Designing a minibinder against a Vibrionaceae GNAT acetyltransferase

A protein surface that mixes aromatic rings with amides and charged groups poses a chemical problem. Covering the rings removes greasy surface from water, which is favorable, but covering their polar neighbors strips away water that the binder must somehow replace. This was the problem presented by the target here, an acetyltransferase (GNAT) family protein from Vibrionaceae.

Target sequence: MSIELRPLSPEESGMTFPVFKTYMKPVIEAAFGWDEAFQYHGFTANLQPEWFSWVVSCGHQAGLVCYRQKAESLHIHLLVTFSSQQRQGVASRVITLLKGQACRQNLSLTLSCIKNNHPALHLYRKLGFEVQEEDEHFYNLICYDPCPIHIQ

Starting design, a minibinder of 87 residues: MSYKIEDFENPEILREVVENEIEDEDAELFGQGKTDPDDGPSDAYIYPDGTVFMRRRKGDEVELIFAVKFDGDPDSAKKQIKFMLKL

Structure prediction before any mutation:
């Protein structure tokens, strides 16, 4: 089973918000509310098109990831697995791939997770993320050492 | 200085909001994003009439990210901006 991250072309940039809305609106609306124009402006202002990649699993689009390198971390802004691909380990494979990249660049791997998104929190804790900091609505999660454990 | 959404069509106002500190008594500063050196700090302001704007430091300059009129509950706007600062 192979996972590949394929950067979006400029022509595809308009596809990201509909995907974000489909998979994140229920969680965001429950915690914060959802005004579509407001959410669209925030999304487009804060997430640069060049940070997005399609998640491709065995030649099929399986999700969308938004990530970039920061000064001391590789940061995941968004990770979505499409409904037809859920429960097939796609998210774990993407995280493992990004751990490898962070390891090679001597960076931690970071993300923020809404506290009511319990399935995502369970997954990230299983994958070695720890709470670095939290506020009313979010855990800021970090994997300090993303490198694979060496087994002798 | 008290801004309405229509003011953000005026070039003089656009310059004013990026060149000056926001010291308006009617504006509530309700969101600040802590960023790494690449992002710069962001701050968000809301007025009683639902006008919201957000600005960000980019290099040596401040830029306006967006300005919108929010017609719903101001507390909902504040909550949603808190989410946006984590994007």
């Amino acid at each position: 089973m192979s996972i590949e991250l394929r950067p979006l072309s400029p022509e595809e940039s308009g596809m990201t918000f509909p995907v974000f809305k489909t998979y994140m609106k229920p969680v965001i609306e429950a915690a914060f509310g959802w005004d579509e124009a407001f959410q669209y402006h925030g999304f487009t202002a804060n997430l640069q098109p060049e940070w997005f990649s399609w998640v491709v699993s065995c030649g099929h689009q399986a999700g969308l990831v938004c990530y970039r390198q920061k000064a001391e971390s590789l940061h995941i802004h968004l990770l979505v697995t499409f409904s037809s691909q859920q429960r097939q380990g796609v998210a774990s494979r993407v995280i493992t791939l990004l751990k490898g990249q962070a390891c090679r660049q001597n960076l931690s791997l970071t993300l923020s997770c809404i506290k009511n998104n319990h399935p995502a929190l369970h997954l990230y804790r299983k994958l070695g993320f720890e709470v670095q900091e939290e506020d009313e609505h979010f855990y800021n999660l970090i994997c300090y050492d993303p490198c694979p454990i060496h087994i002798q | 200085m008290s801004y309405k959404i229509e003011d953000f069509e005026n070039p003089e106002i656009l310059r004013e909001v990026v060149e000056n500190e926001i010291e308006d008594e009617d504006a509530e500063l309700f969101g600040q994003g802590k960023t790494d050196p690449d992002d710069g700090p962001s701050d968000a302001y809301i007025y009683p009439d639902g006008t919201v704007f957000m600005r960000r430091r980019k290099g040596d300059e401040v830029e306006l990210i967006f300005a919108v009129k929010f017609d719903g509950d101001p507390d909902s706007a504040k909550k949603q901006i808190k989410f946006m600062l984590k994007l």

No affinity measurements stand behind what follows; the structures and the binding outcomes are all computed predictions. Each trial made one swap in the binder and was compared with the baseline, the best design up to that point.

Trial 1 assessed the Q80Y variant, and the predicted verdict was detrimental. Gln80, on the binder's third helix, had lain against target Phe32, Gly33, Trp34 and Phe38 while hydrogen bonding to target Gln39 and the backbone of Asp35. Tyrosine found a hydrogen bond to the target's Trp34 backbone, but gave up the original bonds and the Phe32 contact. Binder Met84 and Leu87 also lost contacts. The slimmer amide probably matched these polar partners better than a rigid ring could.

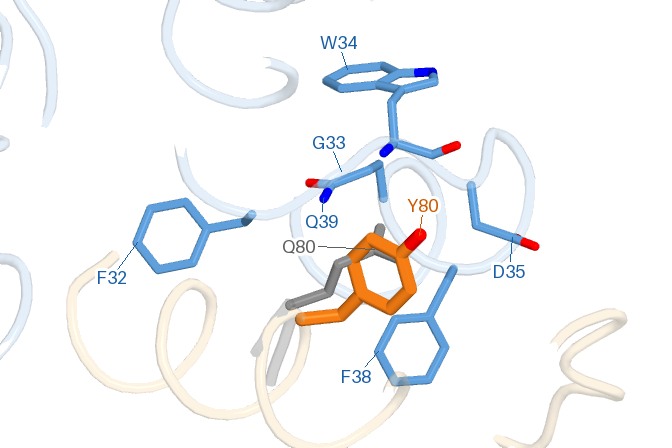
Q80Y beside target Phe32, Gly33, Trp34, Asp35, Phe38 and Gln39, with the old side chain gray, the new one orange and target residues blue. Dashes in these pictures mark polar contacts in a single prediction; the text follows the consensus of the predictions, so the two can differ.

With V52K, in trial 2, the predicted affinity fell sharply. Val52, on the binder's third strand, had rested against target Phe38. The lysine variant could not be placed reliably, so there were no new contacts to interpret. A reasonable inference is that a long, charged chain was poorly tolerated where a small hydrocarbon had met an aromatic ring.

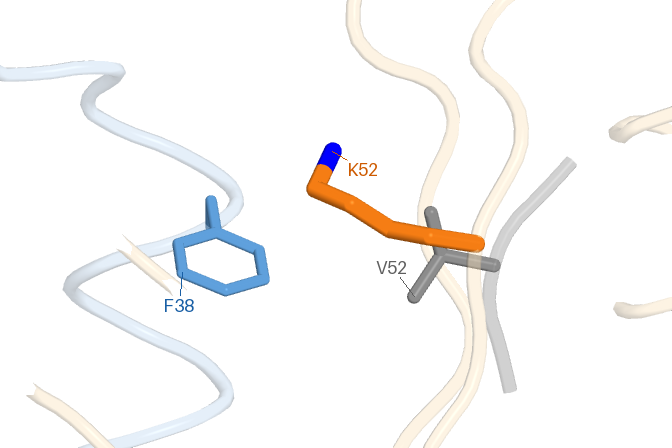
V52K shown with target Phe38.

In trial 3, L87N left the design a weaker binder in the prediction. Leu87, the binder's terminal residue, had nestled among target Phe20, Asn46 and Leu47, its backbone hydrogen bonded to target His77. Asparagine kept only a glancing contact with His77. Elsewhere, binder Ser76 gained a hydrogen bond to the target's Phe32 backbone, and binder Ala77 left target Phe38. The loss of leucine's nonpolar bulk was the likely cost.

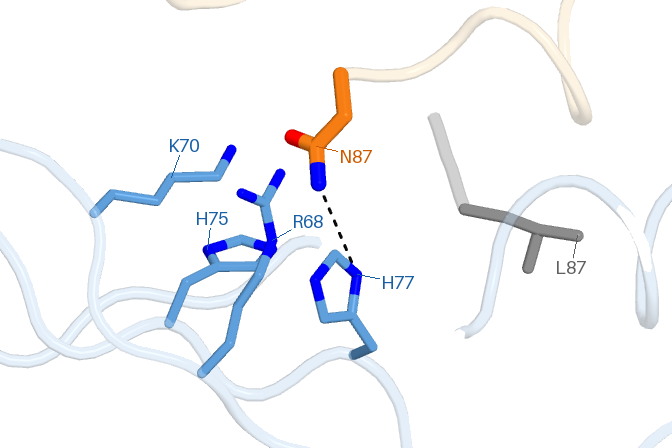
L87N near target Arg68, Lys70, His75 and His77, with the old binder laid onto the new pose.

Trial 4 made the M84Q swap, which basically moved predicted binding nowhere. On the binder's third helix, Met84 had touched target Phe38, Gln39 and Gly42, and glutamine retained Phe38 and Gly42. Binder Asp36 gained a salt bridge to target Lys70, while binder Ile65 and Ala77 lost their contacts with target Ala45 and Phe38, respectively. These changes may have offset each other.

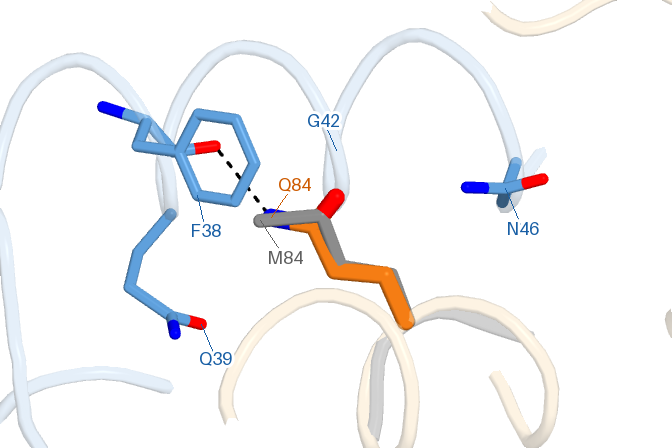
M84Q among target Phe38, Gln39, Gly42 and Asn46.

When R56E was applied in trial 5, computed binding stayed flat. Arg56, on the binder's third strand, had only grazed target Ala45 and Asn46, and glutamate made no lasting contact. The salt bridge between binder Asp36 and target Lys70 appeared again. Tolerance of a full charge reversal suggested that position 56 contributed little in this baseline.

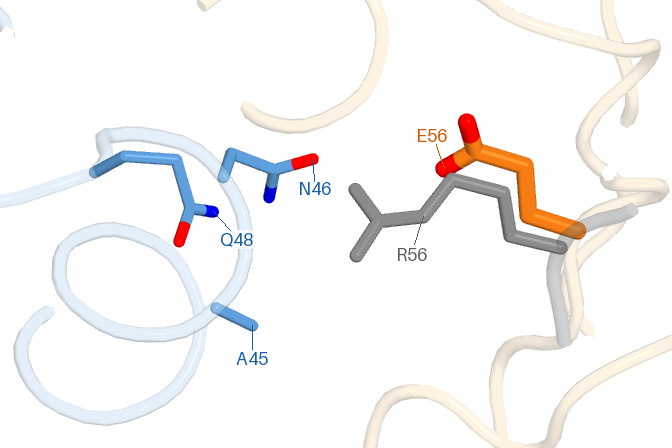
R56E near target Ala45, Asn46 and Gln48.

Trial 6 evaluated F83W, and the predicted effect was inconsequential. Phe83, on the binder's third helix, had occupied a hydrophobic pocket formed by target Phe20, Ile28, Phe32, Ile114 and Phe138. Tryptophan kept all these neighbors and added a hydrogen bond to target Gln39. The pocket apparently accepted either ring. A new hydrogen bond need not bring a net gain, because its partners must first give up their bonds to water.

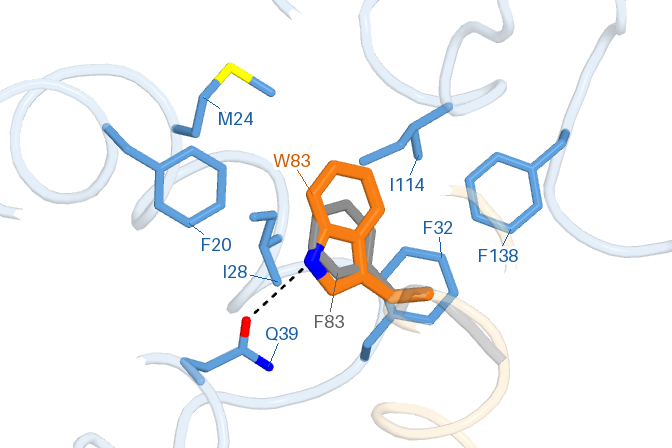
F83W among target Phe20, Met24, Ile28, Phe32, Gln39, Ile114 and Phe138.

With R56H, in trial 7, the modelled affinity stayed where it was. Histidine, like glutamate, lost arginine's faint touch on target Ala45 and Asn46. Binder Ala77 also slipped from target Phe38, and binder Leu87 from target Asn46, at no evident cost. Position 56 again looked peripheral.

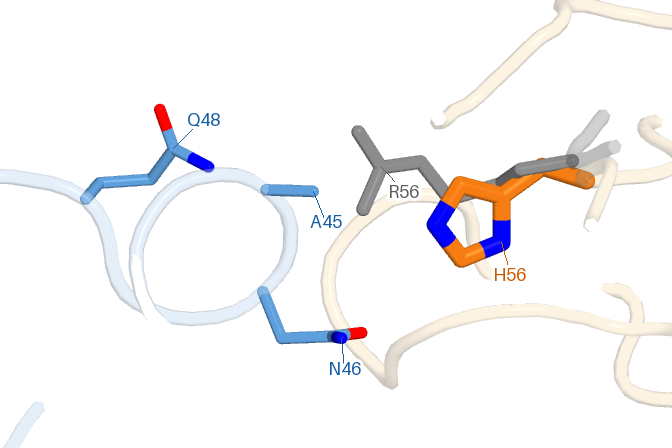
R56H near target Ala45, Asn46 and Gln48.

In trial 8, M84I left the design a stronger predicted binder. Isoleucine kept methionine's contacts with target Phe38 and Gly42 and dropped Gln39, while binder Asp36 gained its salt bridge to target Lys70. Glutamine had done all this without benefit, so the bridge alone was an unlikely explanation. Isoleucine, however, also preserved the contacts of binder Ile65 and Ala77, and its compact, nonpolar shape may have seated better against the target's ring. M84I was carried forward into the baseline.

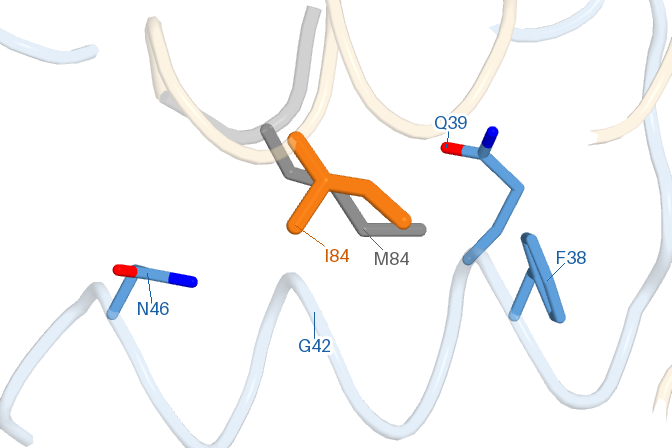
M84I among target Phe38, Gln39, Gly42 and Asn46.

Trial 9 introduced K34R, which pushed predicted binding essentially neither way. Neither lysine nor arginine in this binder loop held on to the target, and the positive charge was conserved. Nearby, binder Asp36 lost a contact with target Lys70 without apparent penalty.

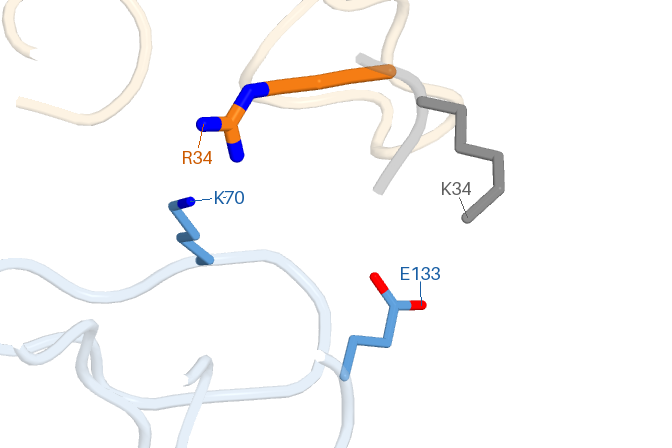
K34R shown with target Lys70 and Glu133.

When M54T was applied in trial 10, modelled binding stayed level. Met54, on the binder's third strand, had just brushed target Asn46, and the shorter threonine had no consistent partner. Removing the methionine seemed to sacrifice little.

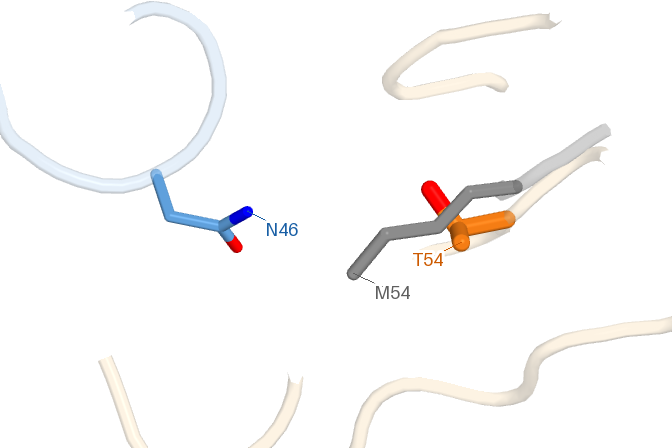
M54T shown with target Asn46.

Trial 11 assessed M54Q, and the predicted verdict was strongly beneficial. Glutamine turned methionine's marginal contact with target Asn46 into a hydrogen bond. Amides pair well because each can both donate and accept. Since threonine was also polar and had changed nothing, reach probably mattered as much as polarity. Binder Lys82 also gained contact with target Phe32 as binder Phe66 left target His41, so a small resettling may have contributed. The baseline now carried M54Q/M84I.

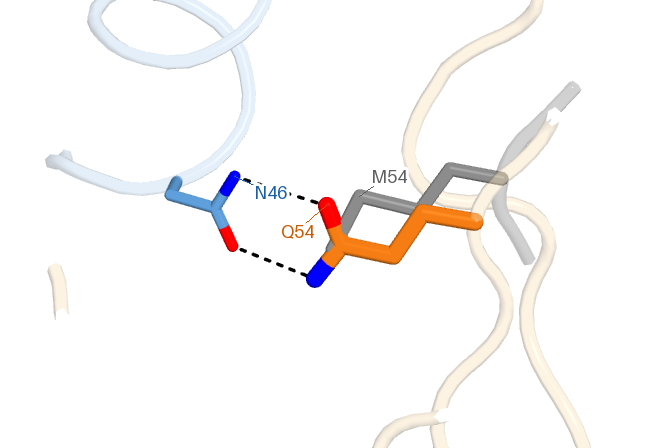
M54Q shown with target Asn46.

With K86R, in trial 12, the computed affinity held steady. Lys86, near the end of the binder's third helix, had leaned on target Phe138 and hydrogen bonded to target Asn140. Arginine kept both and added a hydrogen bond to target Ser112 and a salt bridge to target Asp135. Binder Lys34 and Leu87 also reached target Glu133 and Phe43, respectively. The richer network may have been offset by the cost of dehydrating and ordering these groups, and the baseline kept lysine.

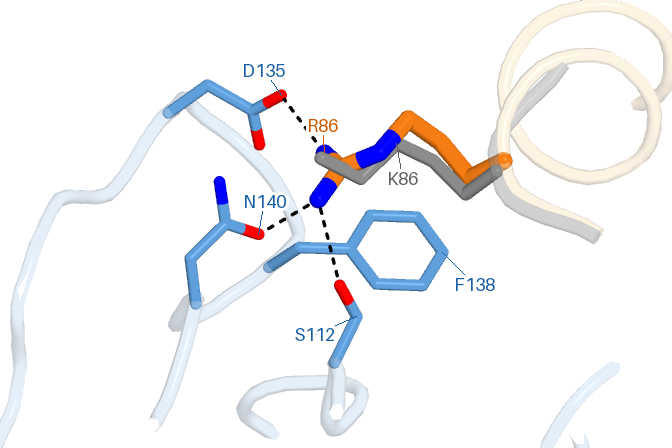
K86R among target Ser112, Asp135, Phe138 and Asn140.

In trial 13, E61D left the design an equally good binder by prediction. This position on the binder's fourth strand had no persistent target contact before or after. Shortening the side chain while keeping its charge presumably went unnoticed at the interface.

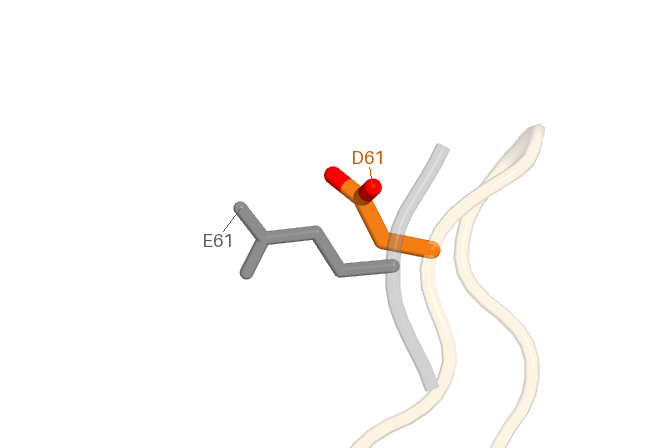
E61D, with no target residue close enough to be drawn.

Trial 14 made the T35H swap, which basically did not shift expected binding. Threonine in this binder loop had not engaged the target in any sustained way, and the larger histidine ring found no partner either.

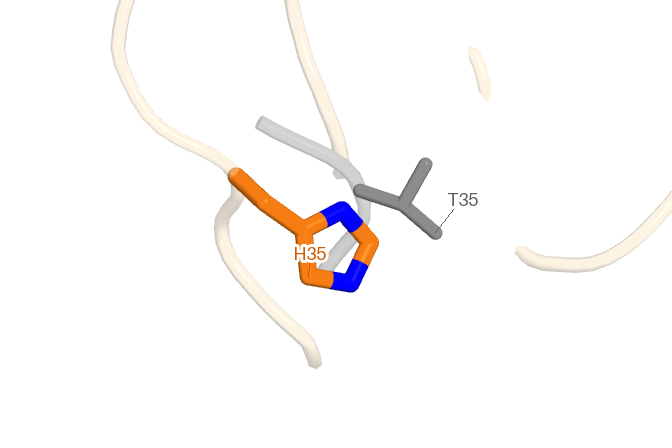
T35H, with no target residue near enough to appear.

When V62I was applied in trial 15, predicted binding stayed flat. Neither side chain settled against the target from this spot on the binder's fourth strand, so the extra carbon probably had no target surface to cover.

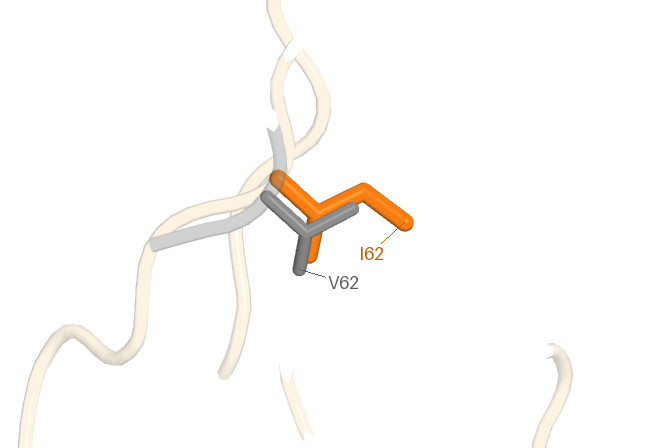
V62I, with no target residue within drawing distance.

Trial 16 evaluated F70D, and the computed verdict was severely detrimental. Phe70, in a binder loop, had lain against target Asp35 and Phe38. Aspartate lost that packing and put a negative charge near the target's own Asp35, while binder Val68 lost target His41. Charge repulsion and the missing ring probably both hurt, although this swap could not separate them.

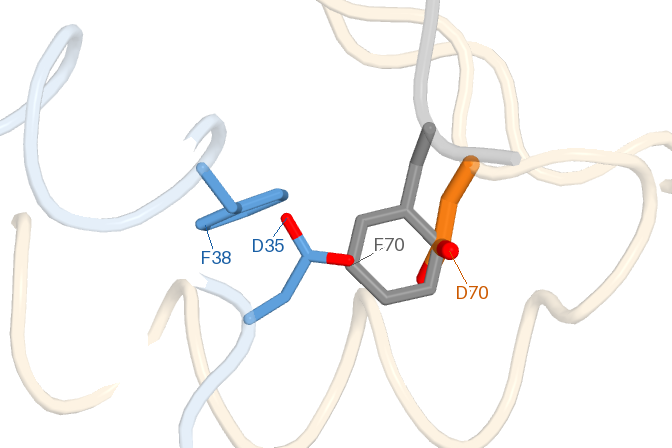
F70D beside target Asp35 and Phe38.

With D39E, in trial 17, the predicted affinity was about unchanged. From a binder loop, Asp39 had formed salt bridges with target Arg68 and Lys70. The longer glutamate kept only the one to Arg68. Either acid appeared adequate beside this basic patch.

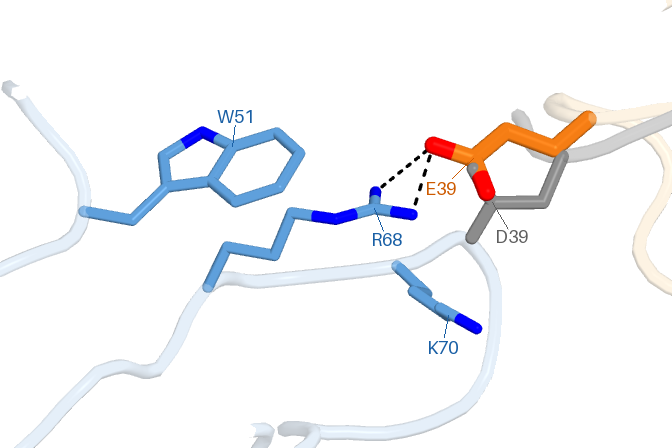
D39E near target Trp51, Arg68 and Lys70.

In trial 18, I81M left the design a much weaker predicted binder. Both isoleucine and methionine touched target Phe38 from the binder's third helix, so the direct contact did not explain the drop. Around them, binder Phe66 moved from target Phe38 to His41, binder Ala77 lost target Phe38, and binder Val68 lost target His41. Branched isoleucine may have braced this cluster in a way that flexible methionine could not.

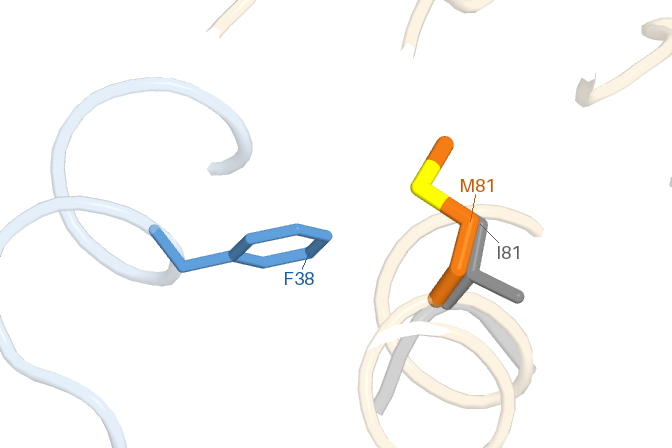
I81M shown with target Phe38.

The best design overall carried M54Q/M84I. It was predicted to bind far better than the starting design, and its interface was modelled with confidence.

Final sequence: MSYKIEDFENPEILREVVENEIEDEDAELFGQGKTDPDDGPSDAYIYPDGTVFQRRRKGDEVELIFAVKFDGDPDSAKKQIKFILKL

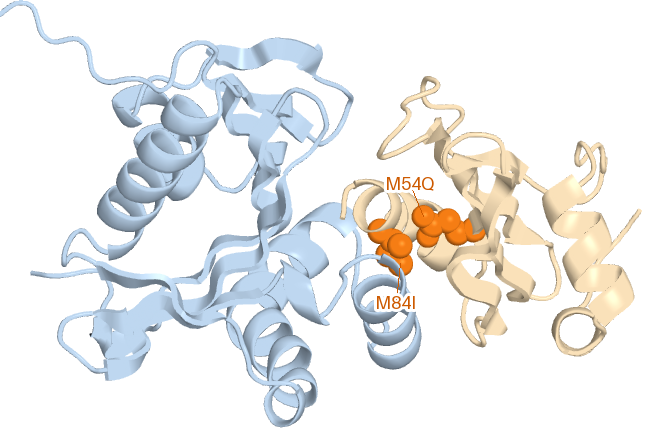
The whole final complex, with the target pale blue, the binder pale orange and the side chains changed by M54Q/M84I as orange spheres.

Taken together, the predictions favored a binder that enclosed target Phe38 in closely fitted nonpolar side chains, here Val52, Phe66, Val68, Phe70, Ala77, Ile81 and Ile84. Shape seemed to matter, since isoleucine beat methionine at both 81 and 84. The pocket lined by target Phe20, Ile28, Phe32, Ile114 and Phe138 took phenylalanine or tryptophan from binder position 83 about equally well, and leucine was preferred to asparagine at binder position 87.

Around this hydrophobic center, the predictions favored glutamine at binder position 54, long enough to reach target Asn46, and at position 80, bonded to target Gln39 and the Asp35 backbone. Either acid served at binder position 39, and lysine or arginine at 86, while the swaps at 34, 35, 56, 61 and 62 offered nothing. The changes to avoid in the binder, by these predictions, were charges beside target Phe38 (lysine at 52 or aspartate at 70), methionine at 81, tyrosine at 80 and a small polar side chain such as asparagine at 87.